Client: The target is a response regulatory domain-containing protein from the Patescibacteria group: MGAKKTASRKEGKGGANTLVLVVEDDKFLRDLMVQKLKREGFAVDEAMDGEEALKHAKEITPSIILLDLILPGIDGFEVLRQLKAEAKNANVPVIILSNLGQREDIEKGMSLGAADFLIKAHFTPGEIVAKVKSIVGG

The starting minibinder is: QRSREEEDDRAFIRYAKEMLRIFRKKYEEAKKNGADDDEIEIIEDLFWQVFNYFREFKRAVDDGEDADELRRARAKILKLFSELAKRLQ

Backbone model:
Amino acid sequence: MGAKKTASRKEGKGGANTLVLVVEDDKFLRDLMVQKLKREGFAVDEAMDGEEALKHAKEITPSIILLDLILPGIDGFEVLRQLKAEAKNANVPVIILSNLGQREDIEKGMSLGAADFLIKAHFTPGEIVAKVKSIVGG
Amino acid sequence: QRSREEEDDRAFIRYAKEMLRIFRKKYEEAKKNGADDDEIEIIEDLFWQVFNYFREFKRAVDDGEDADELRRARAKILKLFSELAKRLQ
């Protein structure tokens, strides 16, 4: 359970050059995640649906994307497919951060090129940030 | 026609919405009043968990999922509410 551990001396020291795109339709959940990432020193961009996510990734290449699968409009699987189809984003890690957690959903997300699949209810924002750091810091 | 258990689940949804409204108000007041940053972070983690469980619960009730799973989900939400109540006294 290493994802629970937080680095006690890392506040204010972060990837200010590291842009995280957070794709989440619920404003309160999105704000909670964004606040945590900013406290950890990340630059953060937001999208409330799949169309906004694709637009933002086209305009500015993020260092990593946190992507919910359940989105209004274009579903998250289609967003992931389109992100990975664009050459500039093909190597951008995508963490799926969703409450869809059936084996088939996980297998589909990973087959489309996700870097990881986290069930939102099972991880705190701090644990999710640890995953982000693990992927981008390596 | 909803069953007795579905009616109870719907009543729980209404109850949980009101509790979340109250806890969010207290949380915003605590932030505005300069509450300790570490304590605020713990409260935010609890909100993240309970909001995600609650959104799942609502969807599961609408889908008519298994009553035993729904009862366990309610218990988890209530435990998280209890923890929020302790911290947002």

Where do they meet?

Consultant: Mainly along the binder's second helix. Its Trp48 lies against a hydrophobic patch including target Leu29, Leu32 and Met33, and hydrogen-bonds to the backbone of target Lys120 and Phe123. Nearby, the target offers Phe28, basic Lys36 and Arg39, and acidic Glu24 and Asp25. All structures and effects on binding here are computed, not measured.

Client: What happens with Arg24 to Asp, Glu56 to Ser and Arg59 to Val in the binder?

Consultant: The calculation disfavors this variant. The shorter side chains largely withdraw from target Phe28, Asn99 and Ile70, respectively, and binder Tyr27 also leaves Phe28. Lost packing may be responsible, but no substitution is isolated.

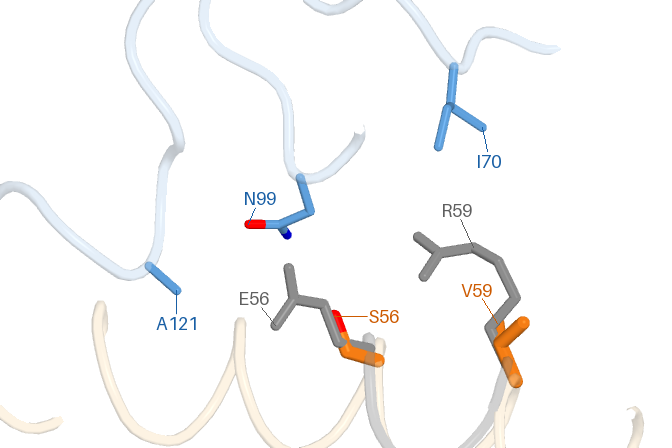
Glu56 to Ser and Arg59 to Val near target Ile70, Asn99 and Ala121, with old side chains gray, new ones orange and target residues blue. The close-ups each come from a single predicted structure, whose polar contacts are dashed; the text goes by what most predictions agree on, which may be fewer bonds.

Client: And Glu41 to Arg, Glu44 to Asp and Arg55 to Ala?

Consultant: They are strongly disfavored. Salt bridges vanish between binder Glu41 and target Lys36, binder Glu44 and target Arg39, and binder Arg55 and target Glu24 and Asp25. Charge pairing probably matters, and Asp44, though still acidic, seems too short to reach.

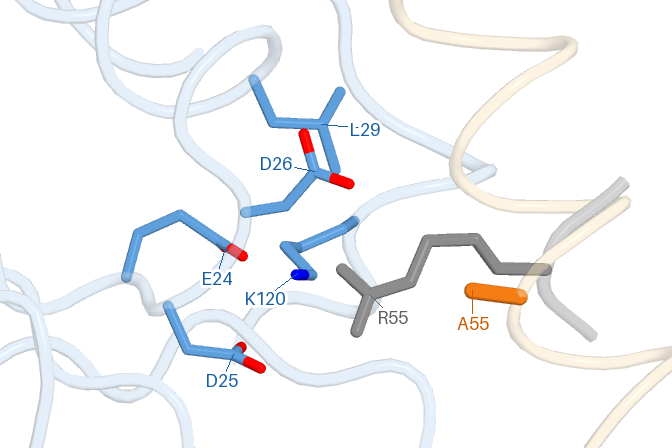
Arg55 to Ala near target Glu24, Asp25 and Lys120.

Client: What about Arg24 to Lys, Phe47 to Leu and Gln49 to Lys?

Consultant: The calculation favors this set, which becomes the working design. Binder positions 24 and 47 still rest against target Phe28, position 49 still grazes target Ala121 and Thr124, and binder Trp48 loses contact with Thr124. These contacts do not explain the gain.

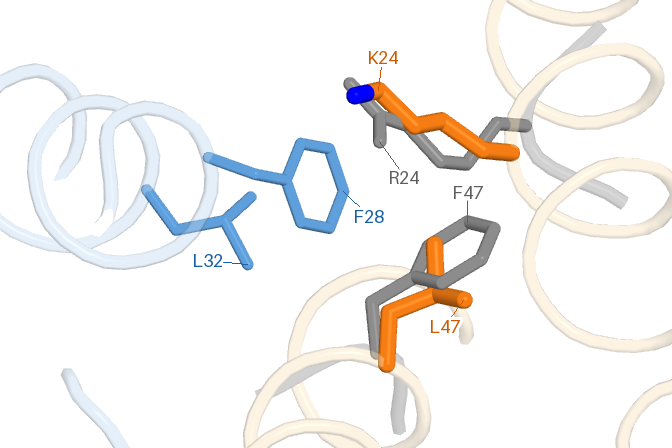
Phe47 to Leu and Arg24 to Lys beside target Phe28 and Leu32.

Client: Asn52 to Gly, Glu56 to Tyr and Arg59 to Gln?

Consultant: That combination is disfavored. Binder Tyr56 and Gln59 gain packing against target Asn99 and Ile70, but position 52 loses its hydrogen bond to Asn99 and most of its packing. That loss, along with glycine's poor helix propensity, may outweigh the gains.

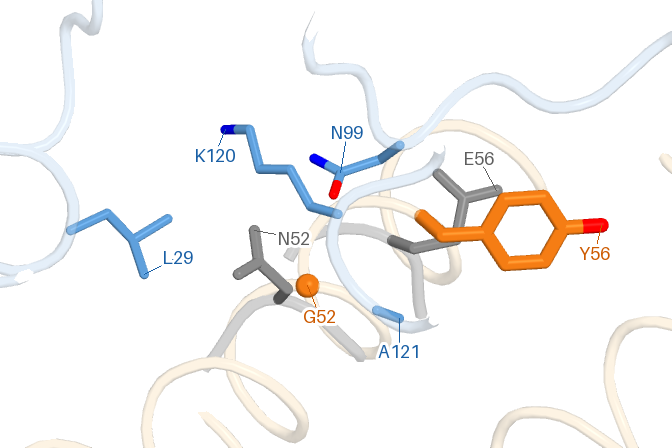
Asn52 to Gly and Glu56 to Tyr near target Leu29, Asn99, Lys120 and Ala121.

Client: How does Glu56 to Gly fare alone?

Consultant: It comes out about even, so the working design stays. The glutamate only brushes target Asn99, so there is apparently little to lose.

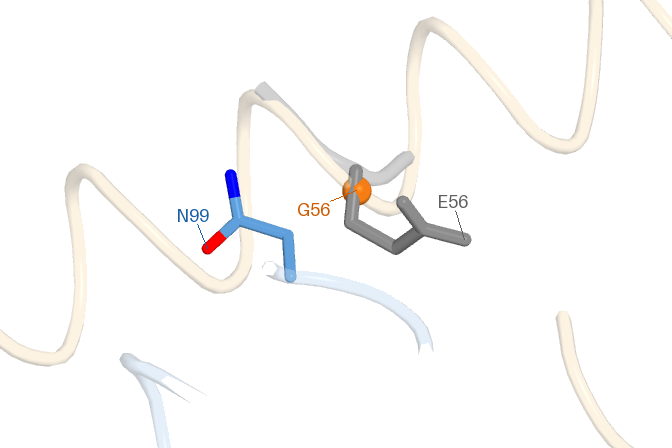
Glu56 to Gly beside target Asn99.

Client: And Glu44 to His?

Consultant: The calculation strongly disfavors it. Histidine contacts target Leu32 and Pro125 and hydrogen-bonds to the Leu32 backbone, but gives up glutamate's hydrogen bond to target Gln35 and salt bridge with target Arg39. A mostly neutral ring seems a poor substitute for that carboxylate.

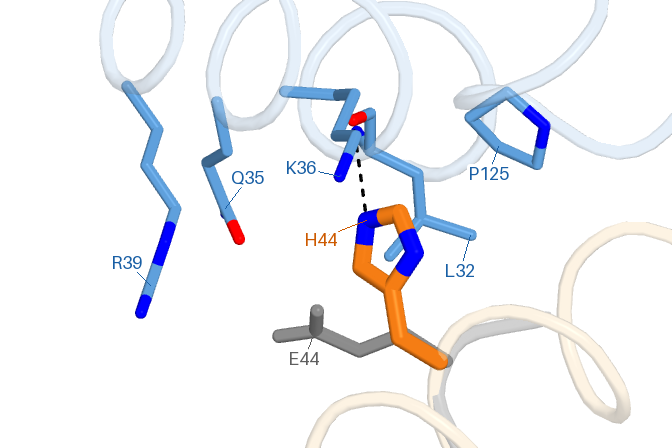
Glu44 to His among target Leu32, Gln35, Arg39 and Pro125.

Client: What does Phe51 to Val do?

Consultant: It is favored and joins the working design. Valine sits against target Phe28 and Leu29, as phenylalanine does. A smaller hydrophobic group may fit more comfortably, though the unchanged partners leave the reason open.

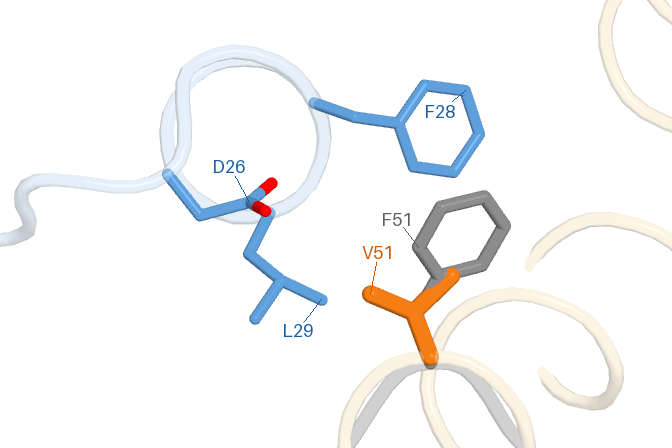
Phe51 to Val near target Asp26, Phe28 and Leu29.

Client: Ser82 to Ala?

Consultant: The calculation is indifferent, and serine stays. Neither residue at this third-helix position makes lasting contact with the target.

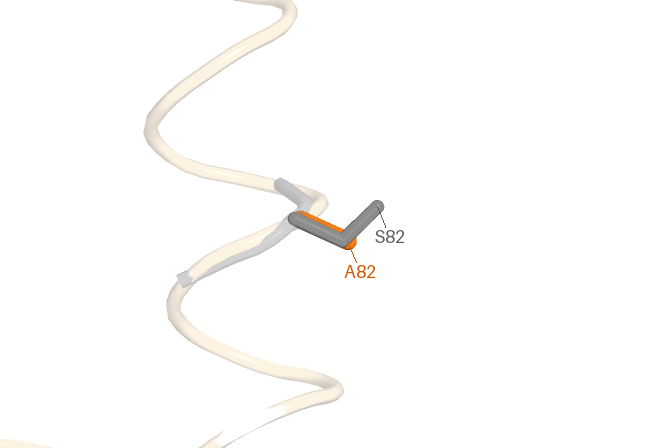
Ser82 to Ala, with no target residue close enough to draw.

Client: How about Glu44 to Thr, Asp45 to Leu and Leu47 to Val?

Consultant: This variant is heavily disfavored. Binder positions 45 and 47 keep their target partners, Thr124 and Phe28, but Thr44 reaches neither Gln35 nor Arg39 on the target, and binder Glu41 parts from target Lys36. New contacts elsewhere, including a salt bridge from binder Arg55 to target Asp68, apparently cannot compensate.

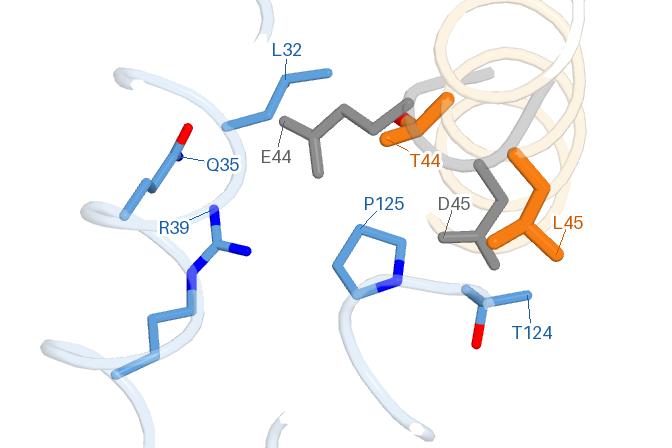
Glu44 to Thr and Asp45 to Leu near target Leu32, Gln35, Arg39 and Thr124.

Client: And Ile42 to Thr?

Consultant: The result is about the same, and it is not kept. Although on the binder's second helix, neither side chain steadily engages the target.

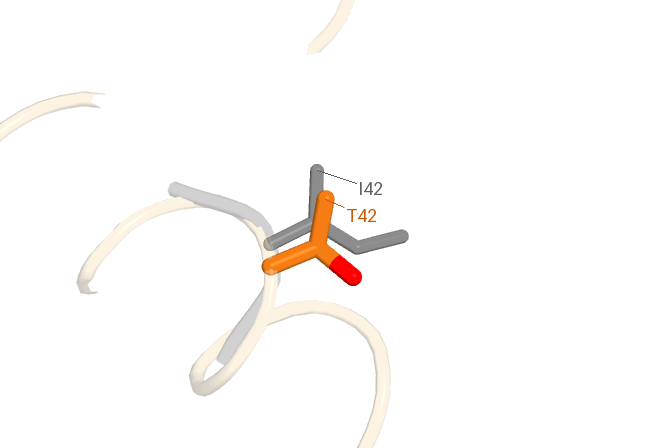
Ile42 to Thr, with no target residue within drawing range.

Client: What about Glu56 to Gly with Val51 now in place?

Consultant: Again it is neutral and not adopted. Only the faint contact with target Asn99 disappears.

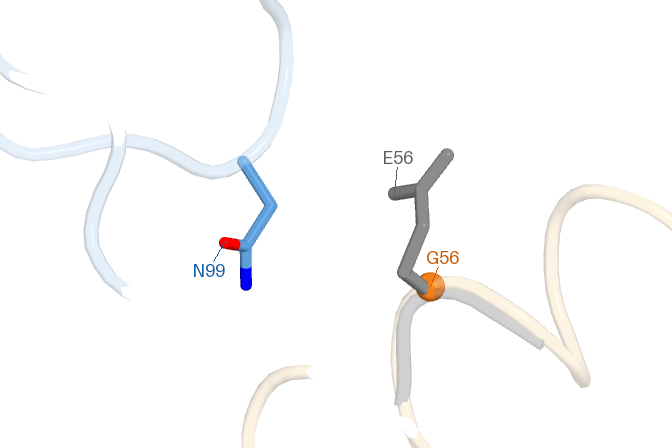
Glu56 to Gly next to target Asn99.

Client: Glu28 to Phe, on the binder's first helix?

Consultant: The calculation has no real preference, so glutamate remains. The new ring meets the target's Phe28, and binder Lys31 gains a hydrogen bond to target Gln35. Extra contacts need not improve predicted binding.

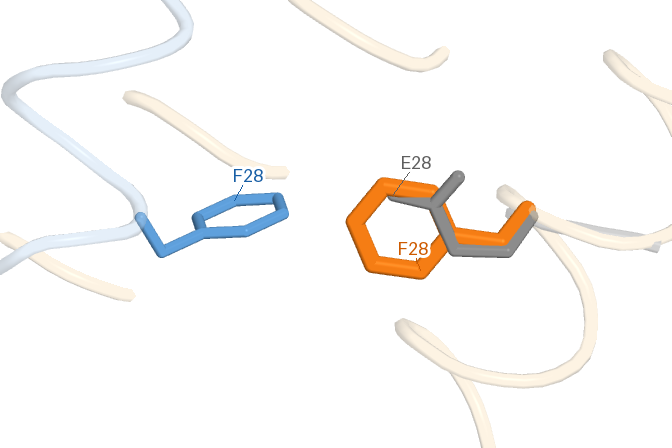
Binder Glu28 to Phe beside target Phe28.

Client: Met19 to Gln, Phe23 to Tyr and Lys25 to Ala?

Consultant: Together they make little difference and are left out. These first-helix positions lack steady target contact before and after.

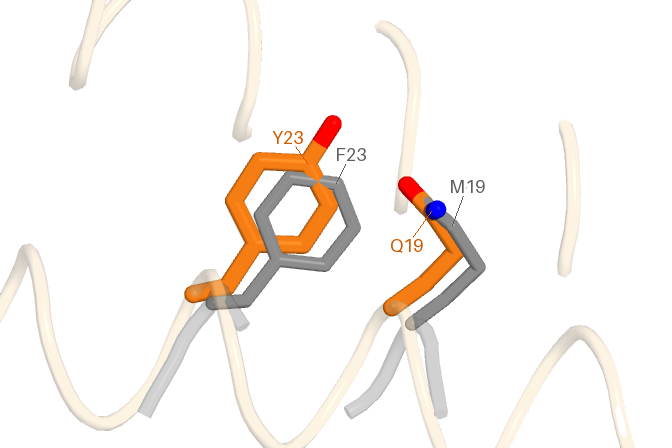
Met19 to Gln and Phe23 to Tyr, with no target residue near enough to show.

Client: What of Arg59 to Leu, Ala60 to Leu and Asp62 to Ala?

Consultant: The variant is roughly level with the working design, which stands. Binder Leu59 retains target Ile70 and adds Leu100, which binder Leu60 skims, while position 62 stays clear. Binder Arg55 also rearranges, gaining a salt bridge with target Asp68, without evident net benefit.

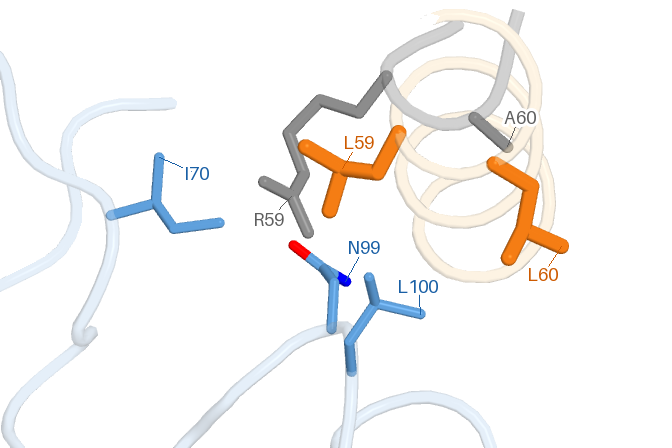
Arg59 to Leu and Ala60 to Leu near target Ile70, Asn99 and Leu100.

Client: Tyr27 to Arg, Glu41 to Ile and Glu44 to Phe?

Consultant: The calculation disfavors them by a wide margin. Binder position 27 loses its packing against target Phe28 and hydrogen bond to Gln35, while the hydrophobic replacements cannot form salt bridges with target Lys36 and Arg39. Any of these losses could contribute.

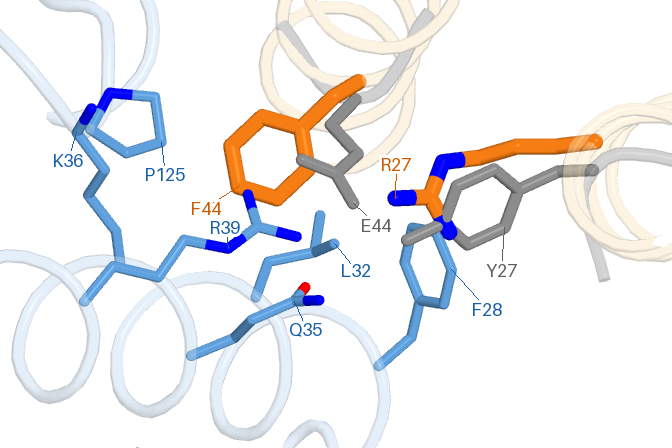
Glu44 to Phe and Tyr27 to Arg near target Phe28, Leu32, Gln35 and Arg39.

Client: And Tyr27 to Phe, Glu44 to Trp and Arg59 to Ile?

Consultant: These are strongly disfavored too. Binder Phe27 lacks the hydroxyl that bonds to target Gln35 and slips off target Phe28. Binder Trp44 trades polar bonds for packing, and Ile59 hardly reaches target Ile70. Their individual costs cannot be separated here.

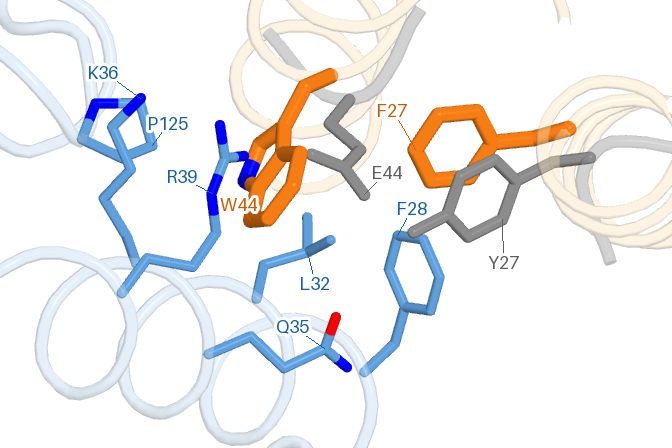
Glu44 to Trp and Tyr27 to Phe near target Phe28, Leu32, Gln35 and Arg39.

Client: Tyr27 to Lys, Asp45 to Gln and Val51 to Ala?

Consultant: That set is sharply disfavored. Binder Lys27 and Gln45 lose steady target contact, and Ala51 keeps target Leu29 but not Phe28. Binder Glu44 is unchanged, which suggests that it cannot sustain the interface without the surrounding contacts.

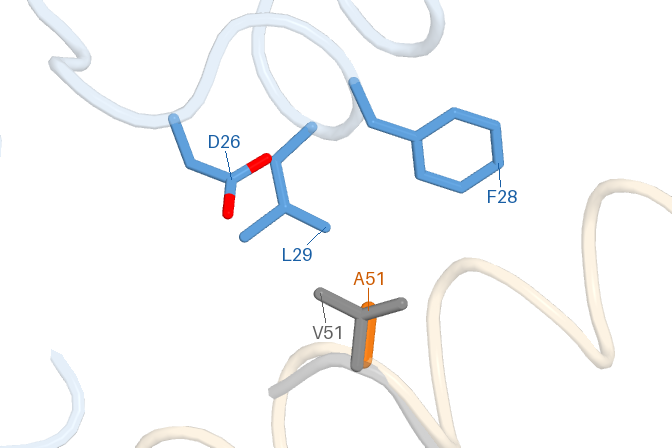
Val51 to Ala near target Asp26, Phe28 and Leu29.

Client: What does Glu44 to Trp do by itself?

Consultant: Even alone, it is strongly disfavored by the calculation. Tryptophan spreads over target Leu32, Gln35, Lys36 and Arg39, but the hydrogen bond to Gln35 and salt bridge with Arg39 are gone. Broader packing apparently cannot replace them.

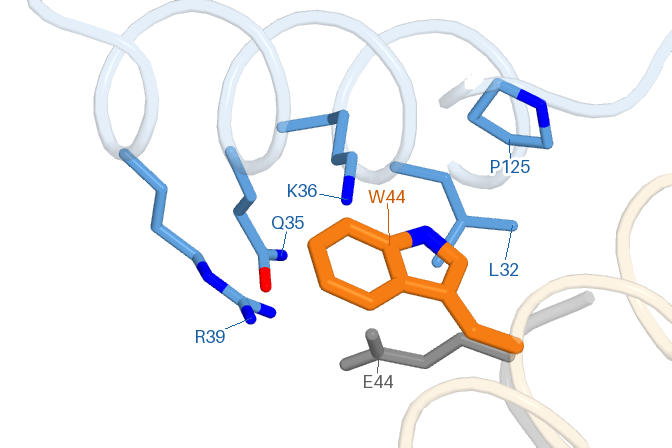
Glu44 to Trp among target Leu32, Gln35, Lys36 and Arg39.

Client: Which design comes out best overall?

Consultant: The one carrying Arg24 to Lys, Phe47 to Leu, Gln49 to Lys and Phe51 to Val. It is favored over the start, and its interface is confidently predicted: QRSREEEDDRAFIRYAKEMLRIFKKKYEEAKKNGADDDEIEIIEDLLWKVVNYFREFKRAVDDGEDADELRRARAKILKLFSELAKRLQ

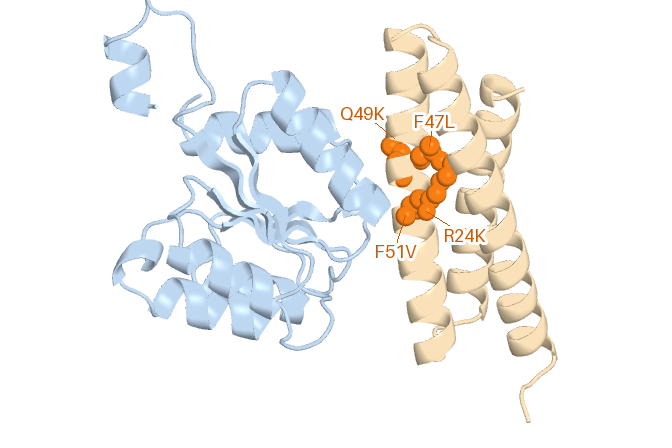
The final complex, with the target pale blue, the binder pale orange and side chains that differ from the start as orange spheres.

Client: So what does this target want from a binder?

Consultant: The predictions favor a hydrophobic center bordered by matched polar groups. Binder Trp48, never varied, occupies the center, while Lys24, Tyr27, Leu47 and Val51 gather around target Phe28. At position 51, valine is preferred to phenylalanine, and alanine may be too small.

At the border, the clearest preference is for binder Glu44, whose length and charge appear to suit target Gln35 and Arg39. Evidence from combined substitutions also supports keeping binder Tyr27 for target Gln35, Glu41 for target Lys36, Asp45 for target Thr124, Asn52 for target Asn99, and Arg55 for target Glu24 and Asp25.

The predictions argue against trading these polar contacts for hydrophobic bulk, especially at position 44. Binder position 56 tolerates glycine, and added packing at positions 28, 59 and 60 brings no clear computed gain.